A minibinder against a bacterial NUDIX domain protein: what each change did

The target is a NUDIX domain-containing protein from bacteria, a member of a family best known for hydrolysing nucleoside diphosphate derivatives. The binder is a small helical protein of 74 residues. Everything said here about structure or binding was computed, and none of it has been measured.

Target sequence: MIPPIRVAAKAVVIDGGEILLTRNLHPNDPDGEFFLLPGGGQHYGESLSECVSREVLEETGYGVSVGDVLLVRDYIGANHEFAAYEPDVHQVEVMFSCSVDRSNPPAEPTESDDWQLSVEWVRIEDLTGLRIFPKALAELLVAVGRTGPPGACYLGDVN
Starting design: MLVKPDKGDWPYMAELIAFQVEKAANGDNEVLEQMIEVLKAYLKAYENNPRLAEVVAVLREAIARLERVREARQ

This is the structural model for those sequences.
Amino acid sequence: MIPPIRVAAKAVVIDGGEILLTRNLHPNDPDGEFFLLPGGGQHYGESLSECVSREVLEETGYGVSVGDVLLVRDYIGANHEFAAYEPDVHQVEVMFSCSVDRSNPPAEPTESDDWQLSVEWVRIEDLTGLRIFPKALAELLVAVGRTGPPGACYLGDVN
Amino acid sequence: MLVKPDKGDWPYMAELIAFQVEKAANGDNEVLEQMIEVLKAYLKAYENNPRLAEVVAVLREAIARLERVREARQ
């Protein structure tokens, strides 16, 4: 009796000093809005690159070019602040550097859930003031913008 | 970060819920009650989303099964 592990791909889409995020409000979390990288769970038969491209298009309407893996984390729900709601969740997240041509208008998002309020371009220097998960993402993305991709990309079990 | 399911997550969600039911059915009364509350919170979050009707159906059956386990222990 072993719970499943979910593999998810997330997109780091940076353009003009801004990053593409989803703004969300979950009915089981009354602490307000939170921001996530667009992305989601890998389906059977698709690569992680295909997963991240599909999820970004579904959630934001943008078609993106998928680059290299930028960061990887575990999220073990029992170890973090949402353990009361997702104690048996274990997700591996692979975060890809992605690019987009913003001169092309985005398509209509085809699969946003009830939690997603909006798709937003947010200035990277403003990330430290946001409720964003994983929390370390704000400082890491500021560093990526200044000095390029990190040499060591695995973050451990973080939220 | 709360997991955001989609239609393609159905196999993952079904397997996770099946694990949670078995864990709770084999746990003490505190574990059983806590899991019923977790599953009810998932149901509340998803019940009005028609794209998640299959997840909702699995959640309702899981909750009903655990409520029967609770009743049988009384």

The starting design held the target with its N-terminal loop and its first two helices. In the loop, Leu2 packed among the target's His26, Phe82, Glu86 and Trp115, while Asp6 formed a salt bridge with the target's Arg54. On helix 1, Asp9 paired with the target's Arg6, Tyr12 packed on Pro4, Ile5 and Arg6 of the target, Phe19 covered its Met1, Ile2, Pro3 and Asp88, and Lys23 paired with that same Asp88. On helix 2, Ala45 and Tyr46 lay against the target's Trp115.

Introduce Y12D/F19K/N49H into the starting design, and what you got was a large predicted decline in binding. Tyr12 and Phe19 were the packing residues of helix 1, and Asn49, in a loop, only grazed the target's Asp113 and Asp114. The mutant had no pose reliable enough to read new contacts from. Two charges replacing aromatic rings probably suited this greasy patch badly, though the three changes were not separated. The starting design stayed the best design so far.

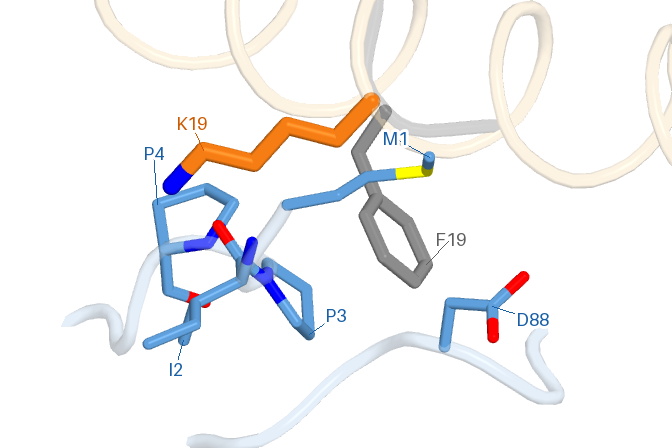
Close-up of F19K laid onto the earlier design's pose, with the old side chain in gray, the new one in orange and the target's Met1, Ile2, Pro3, Pro4 and Asp88 in blue. These views use one predicted model apiece and draw its polar contacts as dashes; some don't hold up in repeat predictions, and the text doesn't count them.

In silico, the M35S mutant's predicted affinity was about on par with that of the best design so far. Met35, on helix 2, had made only slight contact with the target's Asp88, and Ser35 made no lasting contact at all. Nearby, Lys44 gained a hydrogen bond to the backbone of the target's Pro27, while Tyr42 lost one to the backbone of Tyr85. With so little resting on position 35, a small polar side chain was probably easy to accept. The change was not carried forward.

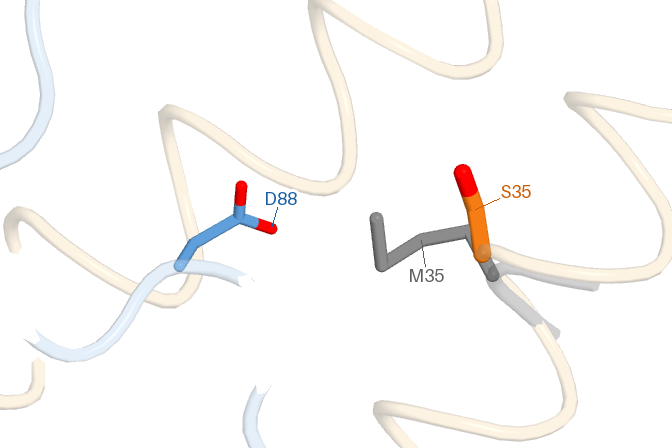
Close-up of M35S beside the target's Asp88.

The F19L mutant was predicted to engage the target far less strongly than the best design so far. Phe19, on helix 1, had packed on the target's Met1, Ile2, Pro3 and Asp88; Leu19 kept all of these except Ile2. Leucine is greasy too, but it is smaller and has no ring, so the patch was probably less well filled. That is a modest loss of contact for so large a drop, and the contacts do not fully explain it. The change was dropped.

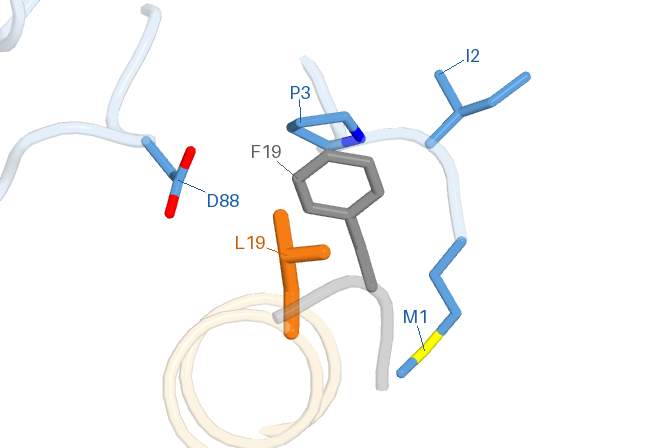
Close-up of F19L with the target's Met1, Ile2, Pro3 and Asp88.

Benchmarked against the best design so far, the K4Y mutant ranked about equally for predicted binding. Lys4, in the N-terminal loop, had packed on the target's Trp115 and made a backbone hydrogen bond to its Arg6. Tyr4 lost that bond but kept Trp115 and added packing on Asp113. An aromatic side chain can lie against a tryptophan as readily as a lysine's long chain, which may be why little changed. Lys4 was kept.

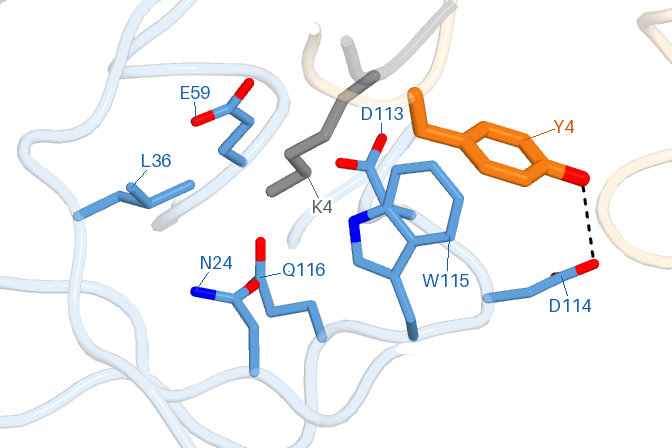
Close-up of K4Y with the target's Asn24, Leu36, Glu59, Asp113, Asp114, Trp115 and Gln116.

Introduce Y42F/Y46F/N48H, and what you got was a predicted decline in binding. The first two positions are on helix 2 and the third is in the loop after it. Phe42 gave up the hydrogen bond to the backbone of the target's Tyr85 and packed instead on His26, Pro27 and Trp115. Phe46 stayed on Trp115 and reached Asp114, and His48 made no lasting contact. Elsewhere, the salt bridge between the binder's Asp6 and the target's Arg54 disappeared, a plausible cost, but no single change can be blamed. None was carried forward.

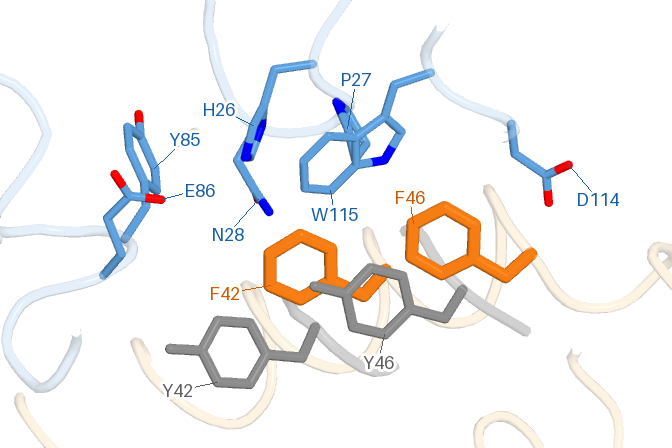
Close-up of Y42F and Y46F with the target's His26, Pro27, Asn28, Tyr85, Glu86, Asp114 and Trp115.

In silico, the E15Q/F19D/Y42E mutant's predicted affinity fell far below that of the best design so far. Glu15 and Phe19 are on helix 1, where they had packed on the target's Pro4 and on its Met1, Ile2, Pro3 and Asp88 respectively. Tyr42, on helix 2, had bonded to the backbone of Tyr85. No dependable pose came out for the mutant. An acid at position 19 would sit among greasy residues and near the target's own Asp88, a likely problem, though the changes came as a set. All three were dropped.

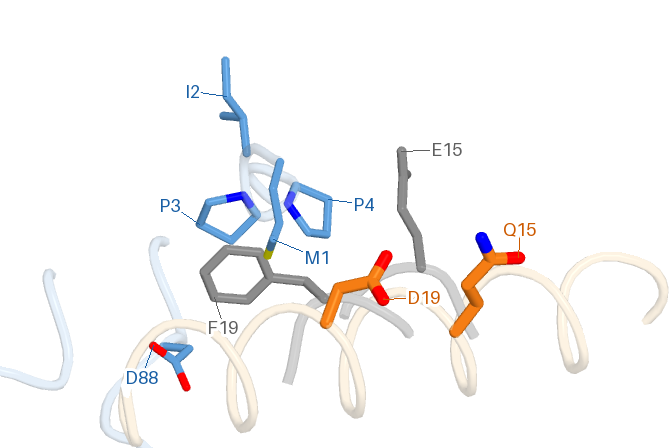
Close-up of F19D and E15Q laid onto the earlier design's pose, with the target's Met1, Ile2, Pro3, Pro4 and Asp88.

The L2F mutant was predicted to engage the target more strongly than the best design so far. Leu2, in the N-terminal loop, had packed on the target's His26, Phe82, Glu86 and Trp115. Phe2 let go of Glu86 but kept the other three and added Asn28, Asp29, Phe34 and Tyr85. A larger, aromatic side chain probably filled this ring-lined pocket better. L2F was carried forward as part of the new best design so far.

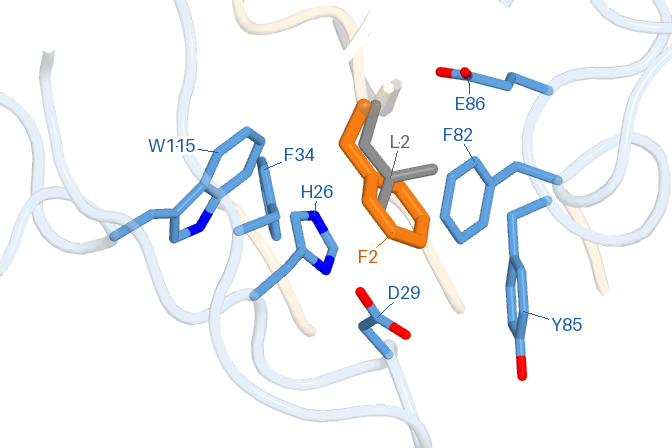
Close-up of L2F with the target's His26, Asp29, Phe34, Phe82, Tyr85, Glu86 and Trp115.

Benchmarked against the best design so far, the V3L mutant ranked about equally for predicted binding. Val3, next to Phe2 in the loop, had packed on the target's Arg6 and Val89 and made a backbone hydrogen bond to Glu86. Leu3 kept Arg6 and the backbone bond but lost Val89. One greasy side chain had replaced another of similar size, which fits the small effect. Val3 was retained.

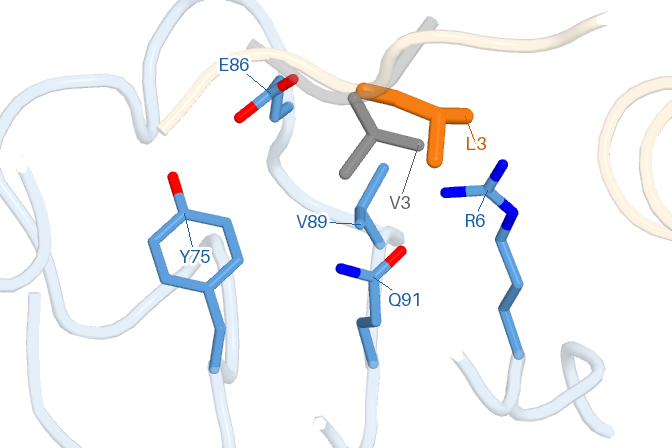
Close-up of V3L with the target's Arg6, Tyr75, Glu86, Val89 and Gln91.

Introduce M35V/Y46K, and what you got was a predicted decline in binding. Both positions are on helix 2. Met35 had scarcely met the target, and Val35 did no more. Tyr46 had packed on the target's Trp115, whereas Lys46 held nothing steadily. Losing a ring from beside the tryptophan is the likelier cause, especially as M35S had been tolerated, but the pair was not split. Neither change was kept.

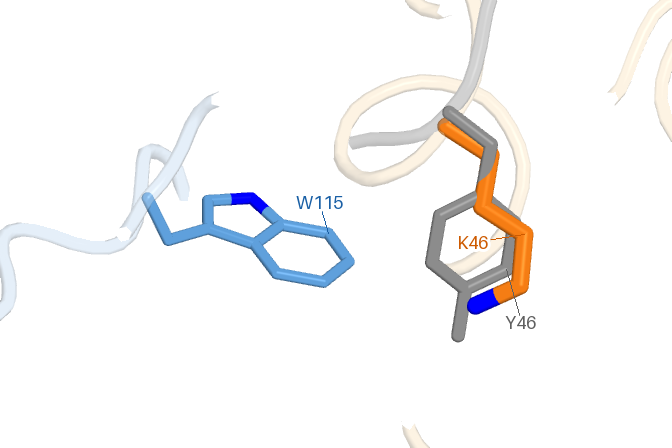
Close-up of Y46K with the target's Trp115.

In silico, the V3H/D9K/Y12F mutant's predicted affinity fell far below that of the best design so far. Val3 is in the loop, and Asp9 and Tyr12 are on helix 1; all three had touched the target's Arg6, Asp9 through a salt bridge. The mutant's pose was too uncertain to interpret. Lys9 would have set a positive charge against that arginine, which probably hurt, but the shares of the three changes are unknown. The best design so far was unchanged.

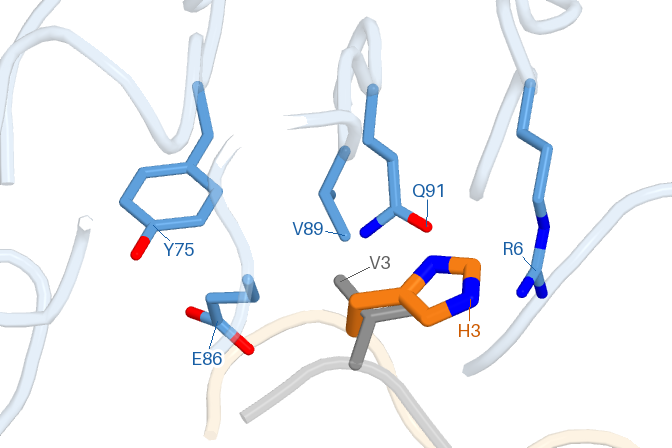
Close-up of V3H with the target's Arg6, Tyr75, Glu86, Val89 and Gln91.

The F2Y/D6E/E22M mutant was predicted to engage the target far less strongly than the best design so far. Tyr2, in the loop, kept the target's His26, Asp29, Phe82 and Trp115 but lost Asn28, Phe34 and Tyr85. Glu6, also in the loop, kept the salt bridge with Arg54 and lost the hydrogen bond to His43. Met22, on helix 1, still packed on the target's Met1, as Glu22 had. The extra hydroxyl of Tyr2 may have fitted the greasy pocket poorly, but the changes were not tested apart. All were discarded.

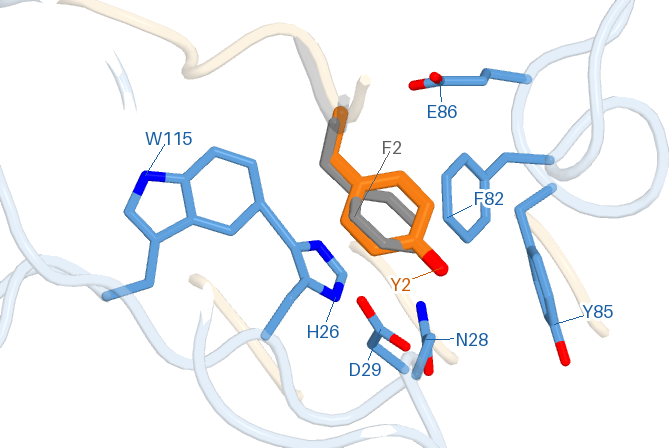
Close-up of F2Y with the target's His26, Asn28, Asp29, Phe82, Tyr85, Glu86 and Trp115.

Benchmarked against the best design so far, the P5V/F19Y mutant ranked higher for predicted binding. Pro5, in the loop, had only brushed the target's Arg6, and Val5 brushed Arg6 and Asp113. Tyr19, on helix 1, packed on the same Met1, Ile2, Pro3 and Asp88 as Phe19 had. Tyrosine keeps the aromatic ring, which probably explains why this patch held. The source of the gain is less clear: Val3 newly packed on the target's Gln91 and Lys4 bonded to its Thr22, but neither change was isolated. Both were carried forward.

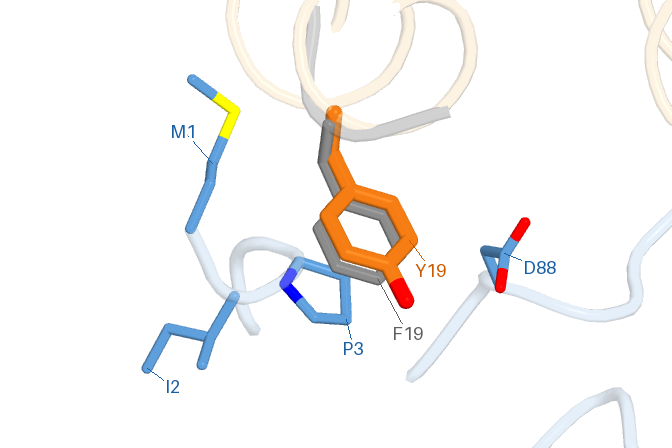
Close-up of F19Y with the target's Met1, Ile2, Pro3 and Asp88.

Introduce M1G/N48G/V55I, and what you got was a large predicted decline in binding. Met1, at the start of the loop, had by now packed on the target's Leu36, Arg73, Tyr75, Glu93 and Phe133, with a backbone hydrogen bond to Tyr75. Gly1 kept none of this and made only a backbone bond to Asn159. Asn48 had grazed Asp114, and Gly48 did not hold it; position 55, on helix 3, was clear of the target throughout. The missing side chain at position 1 is the likeliest loss, though the changes came together. None was kept.

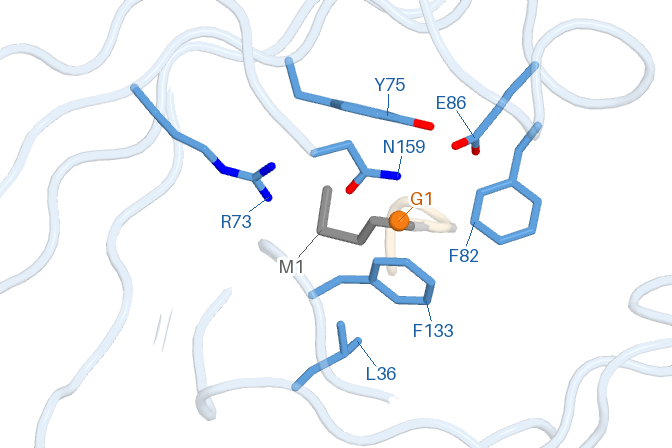
Close-up of M1G with the target's Leu36, Arg73, Tyr75, Phe82, Glu86, Phe133 and Asn159.

In silico, the M1E/K7P/Q20M mutant's predicted affinity improved over that of the best design so far. Glu1 formed salt bridges with the target's Lys10 and Arg73, still packed on Leu36 and Phe133, and made backbone hydrogen bonds to Tyr75 and Asn159, despite lying near the like-charged Glu93. On helix 1, position 7 met nothing before or after, and Met20 only skimmed Asp88, where Gln20 had hydrogen-bonded. Glu1's negative charge between two basic residues probably helped, but this mutant alone could not apportion the gain. All three changes were carried forward.

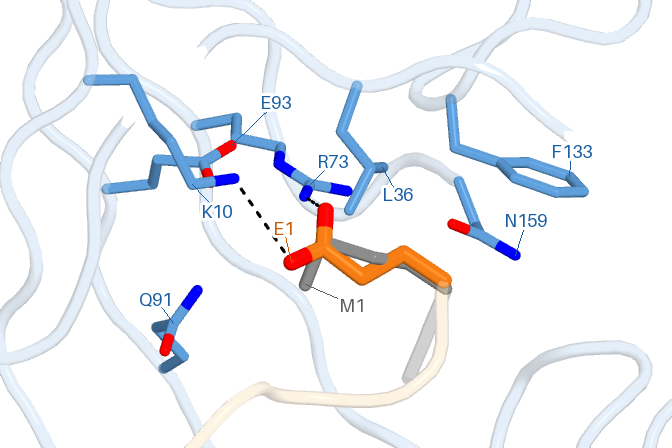
Close-up of M1E with the target's Lys10, Leu36, Arg73, Gln91, Glu93, Phe133 and Asn159.

The N48G mutant was predicted to engage the target about as strongly as the best design so far. Asn48, in the loop after helix 2, had met the target's Asp114 only lightly, and so did Gly48. Next to it, Asn49 exchanged its hydrogen bond to Asp114 for one from its backbone. A side chain that did so little was probably no loss. The change was not carried forward.

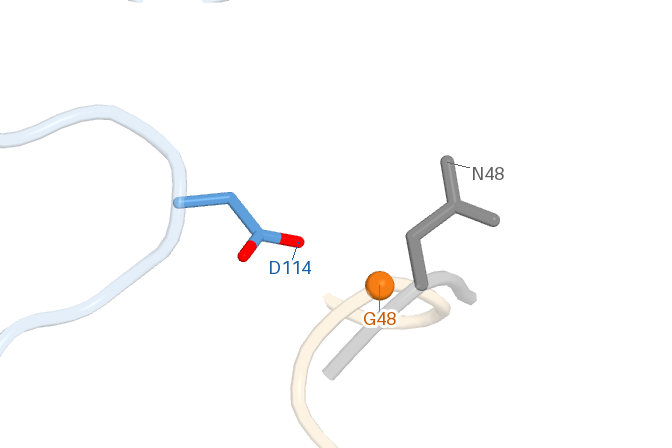
Close-up of N48G with the target's Asp114.

Benchmarked against the best design so far, the E1G/Y42F/N48G mutant ranked far lower for predicted binding. Gly1 kept only a backbone bond to the target's Asn159, giving up both salt bridges and the packing on Leu36 and Phe133. Phe42, on helix 2, left Glu86 for Val72, Val92 and Tyr154, and Gly48 held nothing. N48G had been harmless alone, so the trouble probably lay in the other two changes, with the lost charge at position 1 a fair suspect. All three were dropped.

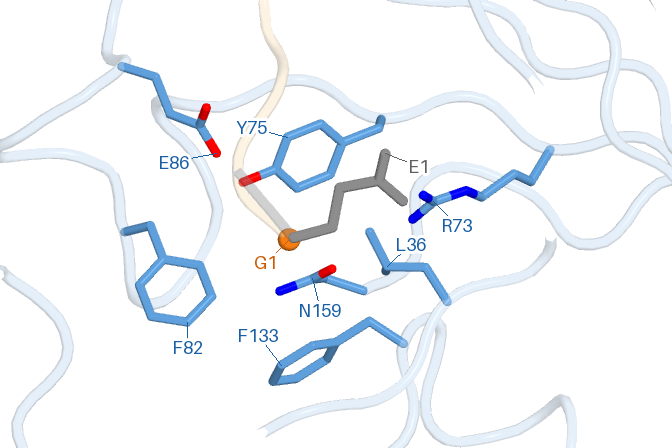
Close-up of E1G with the target's Leu36, Arg73, Tyr75, Phe82, Glu86, Phe133 and Asn159.

Introduce E1L, and what you got was a predicted decline in binding. Leu1 packed on the target's Phe82 but lost the salt bridges with Lys10 and Arg73, the packing on Leu36 and Phe133, and the backbone bonds to Tyr75 and Asn159. Being uncharged, leucine could not answer the two basic residues, a likely reason for the drop. As the only change made, it shows that the model preferred glutamate to leucine here. Glu1 stayed.

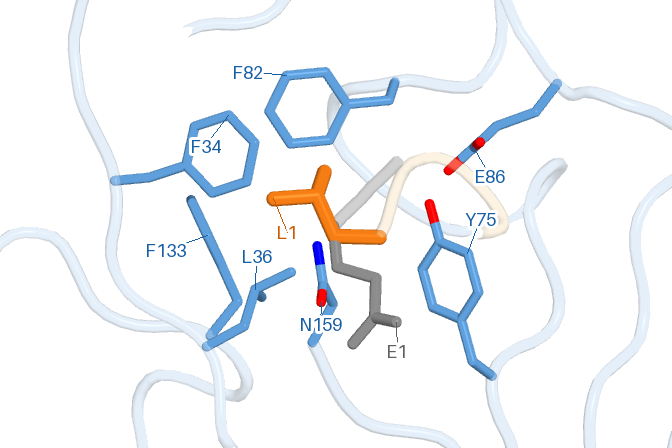
Close-up of E1L with the target's Phe34, Leu36, Tyr75, Phe82, Glu86, Phe133 and Asn159.

In silico, the E1G/M20Q mutant's predicted affinity declined relative to that of the best design so far. Gly1 again kept just the backbone bond to the target's Asn159. Gln20, on helix 1, regained its hydrogen bond to Asp88 and packed there, yet this did not make up the difference. Losing the charged side chain at position 1 probably outweighed the regained bond, though the two changes were not separated. Neither was adopted.

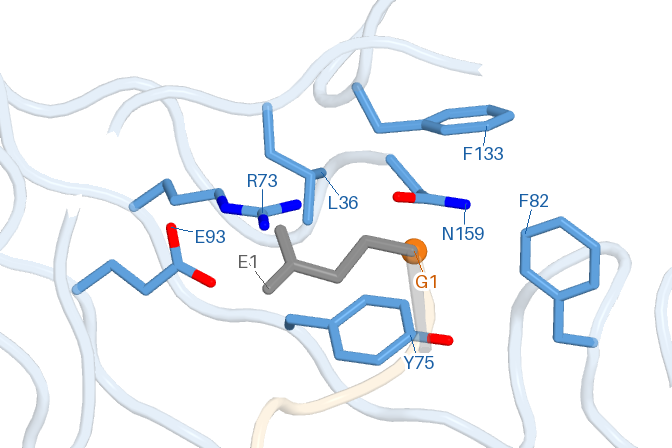
Close-up of E1G with the target's Leu36, Arg73, Tyr75, Phe82, Glu93, Phe133 and Asn159.

The A45D mutant was predicted to engage the target less strongly than the best design so far. Ala45, on helix 2, had packed on the target's Trp115 and made a backbone hydrogen bond to it. Asp45 left Trp115 and turned to His26, packing on it and hydrogen-bonding with it. A charged side chain is probably a poorer neighbour for the tryptophan than a small greasy one. Ala45 was kept.

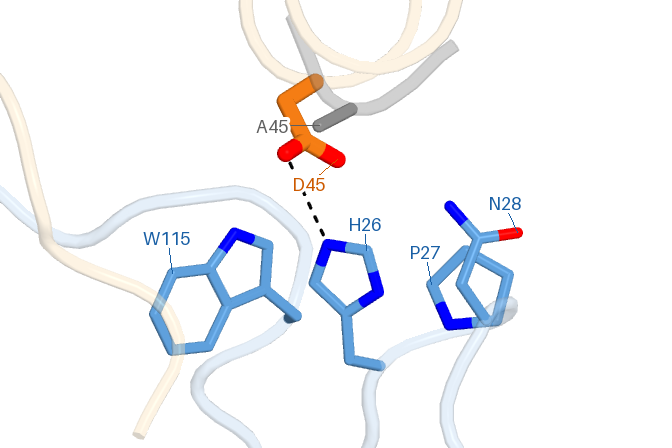
Close-up of A45D with the target's His26, Pro27, Asn28 and Trp115.

The overall best was therefore the M1E/K7P/Q20M mutant, which also carried L2F, P5V and F19Y. It was predicted to bind far better than the starting design, with a confidently modelled interface.

Final design: EFVKVDPGDWPYMAELIAYMVEKAANGDNEVLEQMIEVLKAYLKAYENNPRLAEVVAVLREAIARLERVREARQ

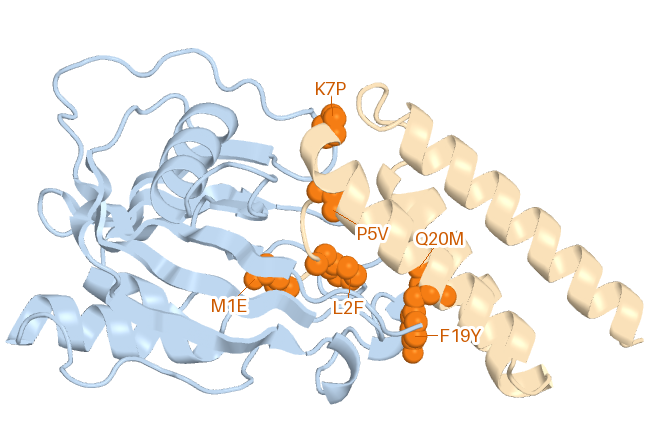
The whole final complex, with the target in pale blue, the binder in pale orange and the side chains that differ from the start as orange spheres.

For this target, the predictions favored a binder whose N-terminal loop does much of the work. Position 2 wants a large, purely greasy ring: phenylalanine beat leucine in a direct comparison, and tyrosine appeared only in a losing group. Position 1 wants an acid facing the target's Lys10 and Arg73. Leucine was worse there on its own, and glycine lost each time, though always with other changes. On helix 1, position 19 wants an aromatic ring against the target's Met1, Ile2 and Pro3. Phenylalanine and tyrosine both served, leucine alone cost a great deal, and lysine and aspartate fell in groups that failed badly. On helix 2, position 45 wants to stay small and uncharged beside the target's Trp115, and Tyr46 is best left alone, since both mutants that altered it did worse, though never by that change alone. Keeping Asp6 and Asp9 opposite the target's Arg54 and Arg6 also looks prudent, on weaker evidence, because they were only ever changed in company. Positions 3, 4, 35 and 48 offer more freedom, as each took one single change with little predicted effect. What to avoid, above all, is putting charge into the greasy patches or trimming away the side chain at position 1.